# A Helical Minibinder for an AraC-Type DNA-Binding Protein

A surface that mixes hydrocarbon with amides and charged groups poses a problem of balance. A binder must cover the nonpolar side chains while offering partners to the polar groups from which it displaces water. Here that surface is a largely helical site on an AraC-type DNA-binding protein from Eubacteriales, and the binder is a two-helix protein of 64 residues.

Target sequence: MLLRFHENDIESILTKDSTGNSVTEILNYLNRHYQSVTLREAAKHFGYSTSHFSTLIKESTGRTFLQIIRDIKLNQACHALRETSLSNLAICELVGYESPEHFMRTFKKTYGMTPGEYRKKNRE

Starting binder sequence: SPLSPLFWRMYMGYRQVLRGALEEEARRTAGYSAAEQRRRAEKIEREKLRAFLAIFERARKALQ

Predicted starting complex, target first:
């Protein structure tokens, strides 16, 4: 259902692929499966070779597959910081990040502030 | 292409709006059948995606 909806709407605006897949469909799939999906699994799901899929993603979004997964995880972490009182460790586990130290460093690099600072700014 | 960073920023914003809308609909439909909840969620997903694509295309044209 969702994939066919994407195909109809996207081809008129963002035509990118002769197979009927769009970058938005791919990104929505990654958003649903971000905690565990691999590059190989995603490529297979959409009927691409891993090499072609990697290139398509980079050219369309400006980001590698791993960068996209990281960005989705951090976006979900921002949501948890705004909507819950979960600790940084609990949020790290929730979004499937491998270590709290790496999560904290990557979050600060990406948003220019710590998770604690983000939470404070977004409560006001 | 100069559109890739714009697309990514707008896409992530769209996902945030969609998440909020789906969470609100789930609250509104607590007690509905799973099939009806799924049907309503699919409708919201289509509507938000359509809105995103329209906004992005307008932004893309403004940059060209």
């Amino acid at each position: 259902m969702l994939l066919r909806f994407h195909e109809n709407d996207i081809e008129s605006i963002l035509t990118k692929d002769s197979t009927g897949n769009s970058v938005t469909e791919i990104l929505n799939y990654l958003n649903r499966h971000y905690q565990s999906v691999t590059l190989r699994e995603a490529a297979k799901h959409f009927g691409y070779s891993t090499s072609h899929f990697s290139t398509l993603i980079k050219e369309s979004t400006g980001r590698t597959f791993l960068q996209i997964i990281r960005d989705i995880k951090l976006n979900q972490a921002c949501h948890a910081l705004r909507e819950t009182s979960l600790s940084n460790l609990a949020i790290c586990e929730l979004v499937g990040y491998e270590s709290p130290e790496h999560f904290m460093r990557t979050f600060k690099k990406t948003y220019g502030m710590t998770p604690g600072e983000y939470r404070k700014k977004n409560r006001e | 292409s100069p559109l890739s960073p714009l697309f990514w920023r707008m896409y992530m914003g769209y996902r945030q709006v969609l998440r909020g809308a789906l969470e609100e609909e789930a609250r509104r439909t607590a007690g509905y059948s799973a099939a009806e909840q799924r049907r309503r969620a699919e409708k919201i997903e289509r509507e938000k995606l359509r809105a995103f694509l329209a906004i992005f295309e307008r932004a893309r044209k403004a940059l060209q």

Every structure and every effect on binding described here comes from computation, not experiment. Each design introduces mutations into the working design, the best binder so far, and is compared with it.

## The first helix and its surroundings

The first design combines p.Tyr11Leu and p.Tyr14His. Binder Tyr11 rests on target Leu27 and hydrogen-bonds to the target's Leu27 and Asn28 backbone and Asn28 and Asn31 side chains. Binder Tyr14 only grazes target Asn28. The predicted effect on binding is a probable impairment, and the starting design stays. No reliable bound arrangement emerges, so the loss cannot be traced to particular contacts or to either mutation.

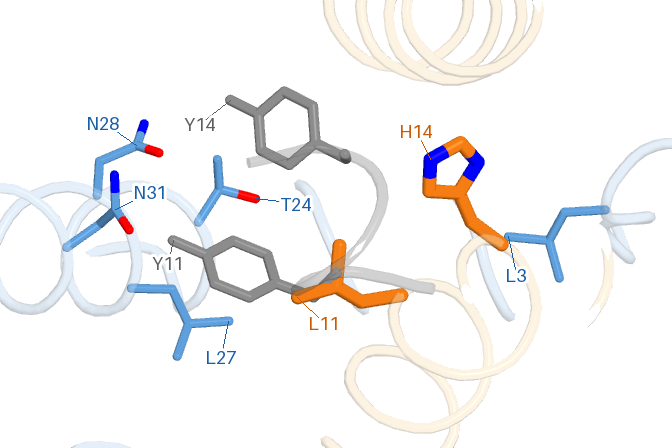
Mutations p.Tyr11Leu and p.Tyr14His are shown near target Leu27, Asn28 and Asn31, with old side chains gray, new ones orange and target residues blue. Dashes in these pictures mark polar contacts in a single prediction; the text follows the consensus of the predictions, so the two can differ.

The next design pairs p.Arg19Lys with p.Glu45Phe. Binder Arg19 hydrogen-bonds to target Asn75 and Gln76, lies against target His79 and sits near the like charge of target Arg82. Binder Glu45, in the second helix, has no lasting target contact. Applied to the working design, the pair disfavors predicted binding and is dropped. The modelled complex is too uncertain to show why.

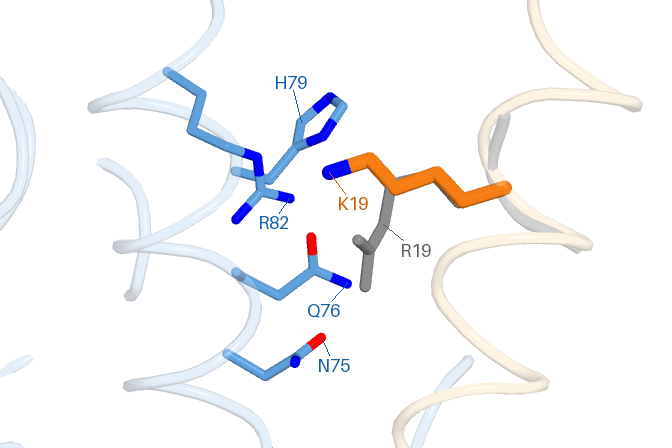
Mutation p.Arg19Lys is overlaid on the earlier design's pose, beside target Asn75, Gln76, His79 and Arg82.

Mutation p.Tyr11Phe removes the hydroxyl from the ring lying on target Leu27, while p.Ala54Leu enlarges a second-helix residue that makes no regular contact. Together they weaken computed binding and are set aside. This binder also cannot be placed with confidence. Both designs that replace binder Tyr11 lose its hydroxyl, suggesting that its hydrogen bonds matter, although each carries a second mutation.

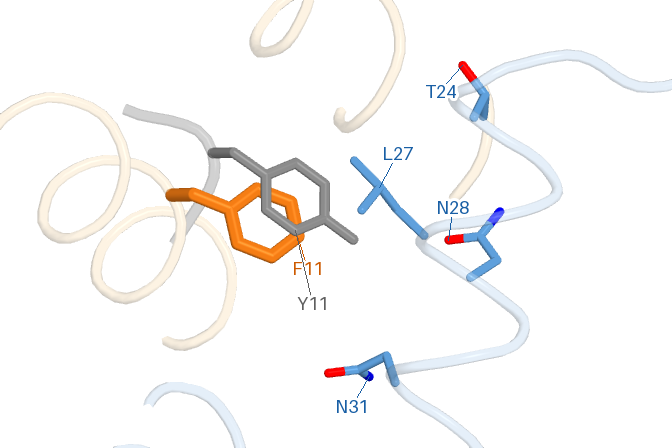
Mutation p.Tyr11Phe appears with target Thr24, Leu27, Asn28 and Asn31.

## The amino-terminal end and target Thr61

Mutation p.Ser4Ala alters a residue that touches target Thr61 and hydrogen-bonds to the backbone of target Glu59 and Ser60. With it, the binder is predicted to hold the target far more firmly, and this becomes the working design. Binder Ala4 keeps only the Thr61 contact. The binder shifts, bringing its Phe7 onto target Thr61 and its Met12 away from target Ile72. A hydroxyl must shed water to bond at an interface, so a small nonpolar group that lets the helix reseat may be worth more than the lost hydrogen bonds.

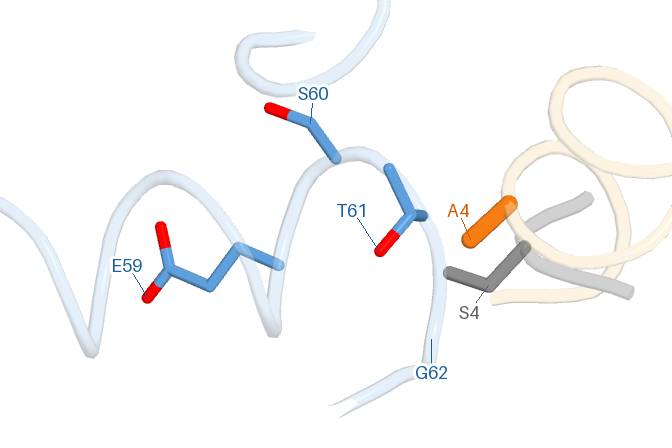
Mutation p.Ser4Ala is shown beside target Glu59, Ser60, Thr61 and Gly62.

Consider p.Trp8Leu with p.Leu49Gln. Binder Trp8 spans target Leu27, Thr61, Arg63, Ile68 and Asp71, hydrogen-bonding to the last, while binder Leu49 touches target Thr24. Relative to the working design, predicted affinity is greatly lowered, and neither mutation is kept. Binder Leu8 reaches only target Thr61 and Arg63, and the binder moves so that its Phe7 leaves target Val23 and Thr61. Binder Gln49 retains the Thr24 contact and adds a hydrogen bond to target Asn28. Loss of the broad indole ring is a plausible cause, though it is not tested alone.

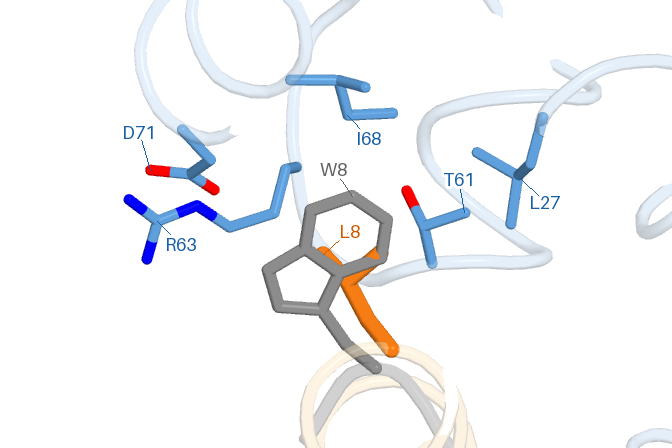
Mutation p.Trp8Leu appears among target Leu27, Thr61, Arg63, Ile68 and Asp71.

## Polar contacts and the periphery

Mutation p.Tyr14Asn shortens a side chain that, in the working design, hydrogen-bonds to target Asn28. According to the model, it probably lowers affinity sharply, so tyrosine stays. No dependable complex is available to explain this. Asparagine may be too short to reach the partner, and it also favors helices less than tyrosine does.

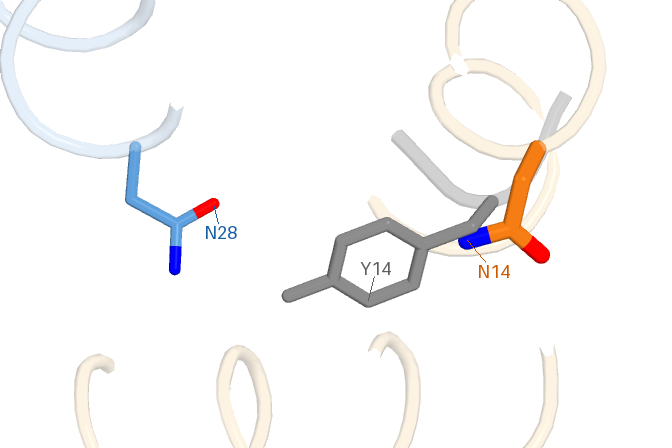
Mutation p.Tyr14Asn is shown with target Asn28.

Mutation p.Arg19Met removes a positive charge near target Arg82, along with the group that now hydrogen-bonds to target Asn75 and His79. The prediction is a probable wash, and arginine is retained. Binder Met19 lies against target Asn75, Gln76 and His79. Hydrogen bonds appear from the binder's Met12 backbone and Gln16 to target Asn75, and from its Arg15 to target Asn31, while its Tyr11 loses the bond to the target Asn28 backbone. These gains and losses may simply cancel.

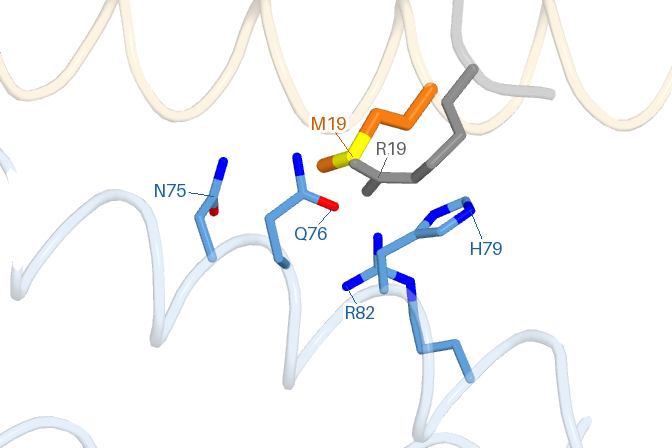
Mutation p.Arg19Met appears beside target Asn75, Gln76, His79 and Arg82.

At the binder's carboxyl terminus, p.Gln64Asp replaces a residue with no persistent target contact. It leaves predicted binding essentially as it is and is not adopted. The aspartate finds no steady partner either, which probably explains the indifference.

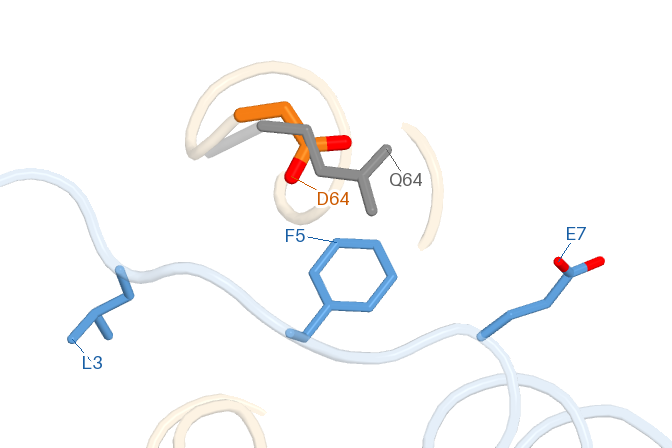
Mutation p.Gln64Asp is shown with target Leu3, Phe5 and Glu7.

Mutation p.Lys43Arg exchanges positive side chains at a second-helix position away from the target. With it, the modelled binder holds the target about as firmly, and lysine stays. Binder Arg43 remains outside the interface, and a new contact between binder Phe7 and target Leu14 brings no evident benefit.

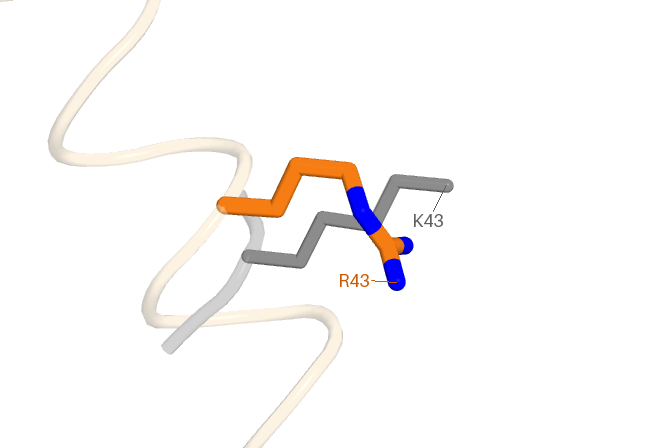
Mutation p.Lys43Arg is shown with no target residue near enough to draw.

Now consider p.Gln16Asn with p.Arg60Lys. Binder Gln16 only brushes target Asn75 and Arg82, as binder Arg60 does target Leu3. Computed affinity is raised, and both mutations enter the working design. Binder Asn16 hydrogen-bonds to target Asn75, while binder Arg19 gives up its own bond to that residue. Binder Met12 returns to target Ile72, and binder Lys60 skims target Ile10 and Glu11. The shorter amide may fit better beside target Asn75, but the contributions of the two mutations cannot be separated.

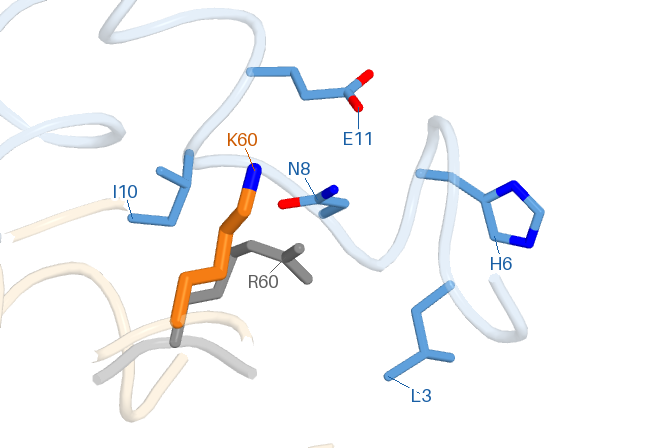
Mutation p.Arg60Lys appears near target Leu3, Ile10 and Glu11.

## The two ends of the first helix's contact face

The next design joins p.Ala4Leu to p.Glu23Lys. Binder Ala4 sits against target Thr61, and binder Glu23 hydrogen-bonds to target His79. The model indicates that the pair probably lowers affinity a great deal, and it is rejected. Binder Leu4 touches target Ser60, Thr61 and Gly62. The binder's Lys23 and Arg19 form salt bridges with target Glu83, and its Asn16 bonds to target His79, but its Trp8 loses target Thr61. Disturbed packing around that threonine may outweigh the added polar contacts.

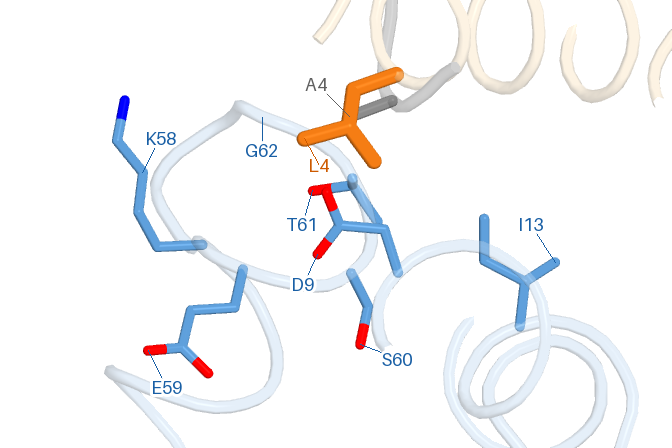
Mutation p.Ala4Leu is shown with target residues including Ser60, Thr61 and Gly62.

## The second helix

Mutation p.Phe56Gly removes a ring that rests on target Ile10. Its computed effect on binding is probably negligible, and phenylalanine is retained. Binder Gly56 scarcely reaches target Ile10 and Leu14, and binder Leu53 leaves target Leu14. Meanwhile, binder Phe52 settles on target Thr24, which may compensate.

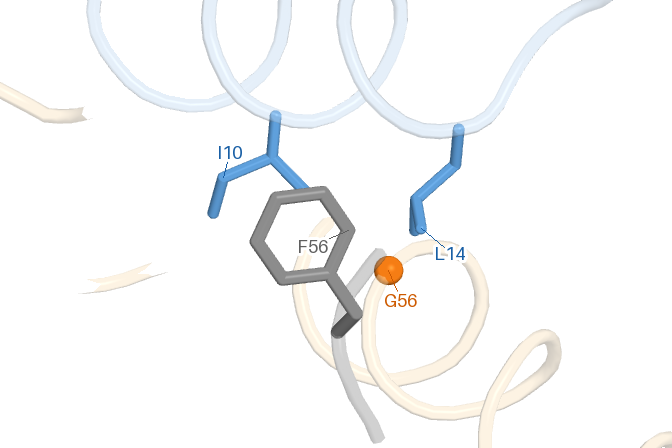
Mutation p.Phe56Gly appears near target Ile10 and Leu14, with the old binder overlaid on the new pose.

Mutations p.Leu49Glu and p.Ile55Ala come together. Binder Leu49 now makes only glancing contact with target Thr24, and binder Ile55 has no stable target partner. Applied to the working design, the pair favors predicted binding and is carried forward. Binder Glu49 lies against target Thr24 and hydrogen-bonds to target Asn28, while binder Ala55 stays out of contact. Glutamate plausibly suits this spot because its methylene groups can pack while its carboxylate accepts a bond from the amide. Neither mutation is isolated, however, and glutamine makes similar contacts in the much poorer design containing p.Trp8Leu.

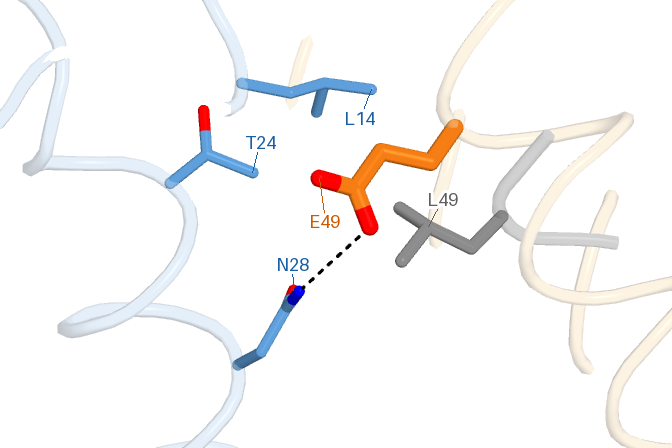
Mutation p.Leu49Glu is shown with target Leu14, Thr24 and Asn28.

## Binder position 4 and the first-helix arginines

Mutation p.Ala4Met lengthens the side chain facing target Thr61, while p.Arg19Met replaces a residue hydrogen-bonded to target His79. The combination greatly weakens modelled binding and is discarded. Binder Met4 spreads over target Glu59, Ser60 and Thr61, and binder Met19 contacts target Gln76 and His79. Because p.Arg19Met alone is about neutral in an earlier design, bulk at position 4 is the likelier cause.

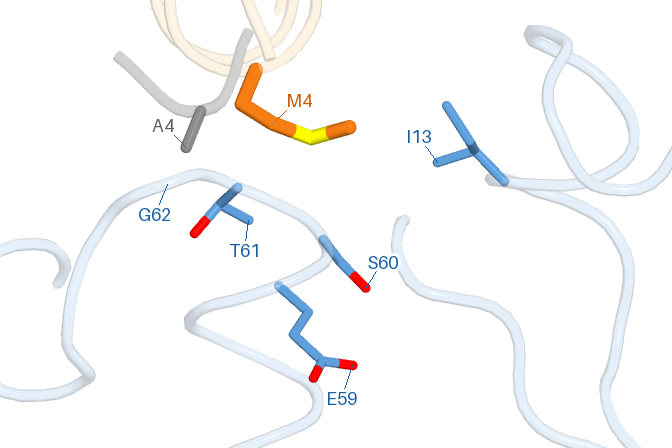
Mutation p.Ala4Met appears beside target Ile13, Glu59, Ser60, Thr61 and Gly62.

Mutation p.Ala4Ser restores the hydroxyl beside target Thr61, and p.Arg15Gln replaces a residue that bonds to target Asn28 and touches target Asn31. With both, the binder is expected to hold the target less firmly, so the working design stands. Binder Ser4 bonds to the target Glu59 backbone. Binder Gln15 bonds to both asparagines, while binder Tyr11 loses its bond to target Asn31. The result agrees with the earlier preference for alanine over serine, though glutamine may contribute.

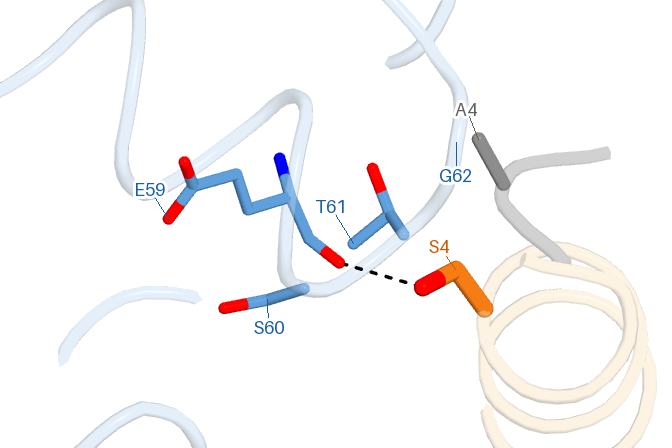
Mutation p.Ala4Ser is shown near target Glu59, Ser60, Thr61 and Gly62.

Consider p.Ala4Leu alone, which enlarges the methyl side chain resting on target Thr61. Predicted affinity is sharply lowered, and alanine stays. Leucine still touches that threonine, but binder Phe7 and Trp8 both lose contact with it. The larger side chain appears to act as a wedge that keeps the rings from seating fully.

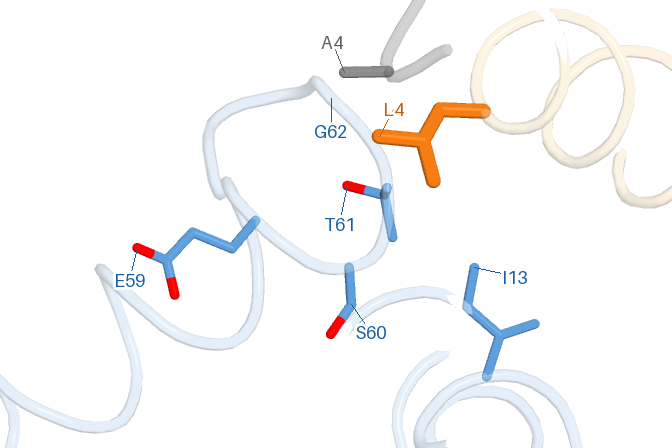
Mutation p.Ala4Leu appears with target Ile13, Glu59, Ser60, Thr61 and Gly62.

Another design combines p.Ala4Arg and p.Arg15Gln, changing the alanine on target Thr61 and the arginine beside target Asn28 and Asn31. In the model, the pair probably lowers affinity severely, and it is not kept. Binder Arg4 touches target Thr61 and forms a salt bridge with target Asp9, and binder Gln15 again bonds to both asparagines. Yet the binder shifts, its Phe7 and Trp8 leave target Thr61, and its Phe7 also leaves target Val23. A salt bridge seemingly cannot repay the lost aromatic packing.

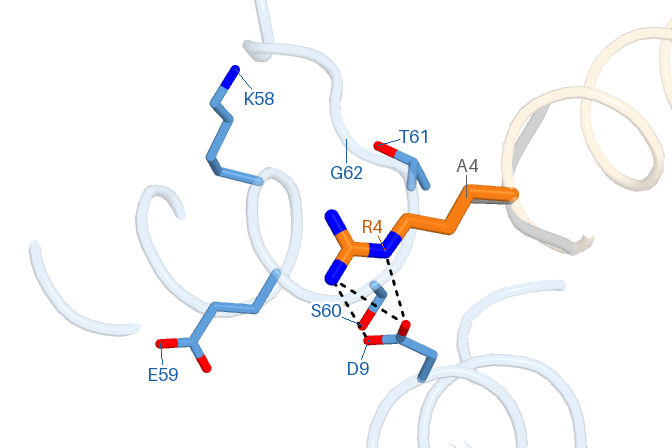
Mutation p.Ala4Arg is shown near target Asp9 and Thr61, with the old binder overlaid on the new pose.

## The assembled interface

The best design overall carries p.Ser4Ala, p.Gln16Asn, p.Leu49Glu, p.Ile55Ala and p.Arg60Lys. Its predicted binding is far better than that of the starting design, and its interface is modelled with confidence.

Final binder sequence: SPLAPLFWRMYMGYRNVLRGALEEEARRTAGYSAAEQRRRAEKIEREKERAFLAAFERAKKALQ

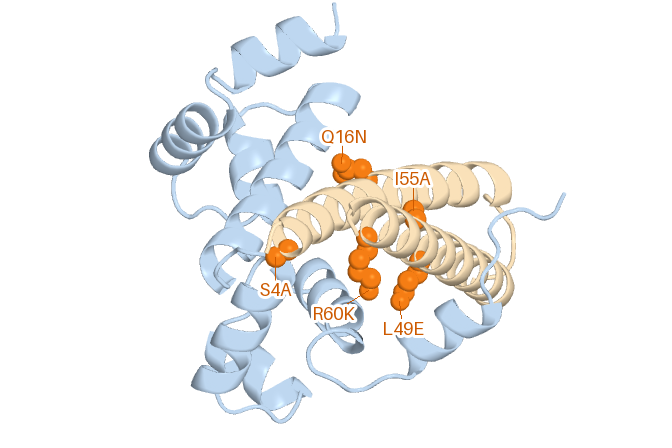
The final complex shows the target in pale blue and the binder in pale orange, with side chains that differ from the start as orange spheres.

The predictions favor an interface carried mainly by the binder's first helix. Position 4 is best small and nonpolar, with alanine sharing target Thr61 with the binder's Phe7 and Trp8. Those rings also cover target Val23, Leu27 and Ile68, and the indole bonds to target Asp71. Tyrosine is favored at binder position 14 and, on less direct evidence, at position 11, where it joins binder Arg15 in engaging target Asn28 and Asn31. Binder Met12 supplies nonpolar contact with target Ile72.

Around this core, paired mutations support a short amide at binder position 16 facing target Asn75 and a carboxylate at position 49 facing target Asn28. Binder positions 43, 56 and 64 tolerate the changes examined, and position 19 accepts methionine. The predictions argue against serine or bulk at position 4, against shrinking the aromatic residues at positions 8, 11 and 14, and against adding polar contacts at the expense of packing around target Thr61.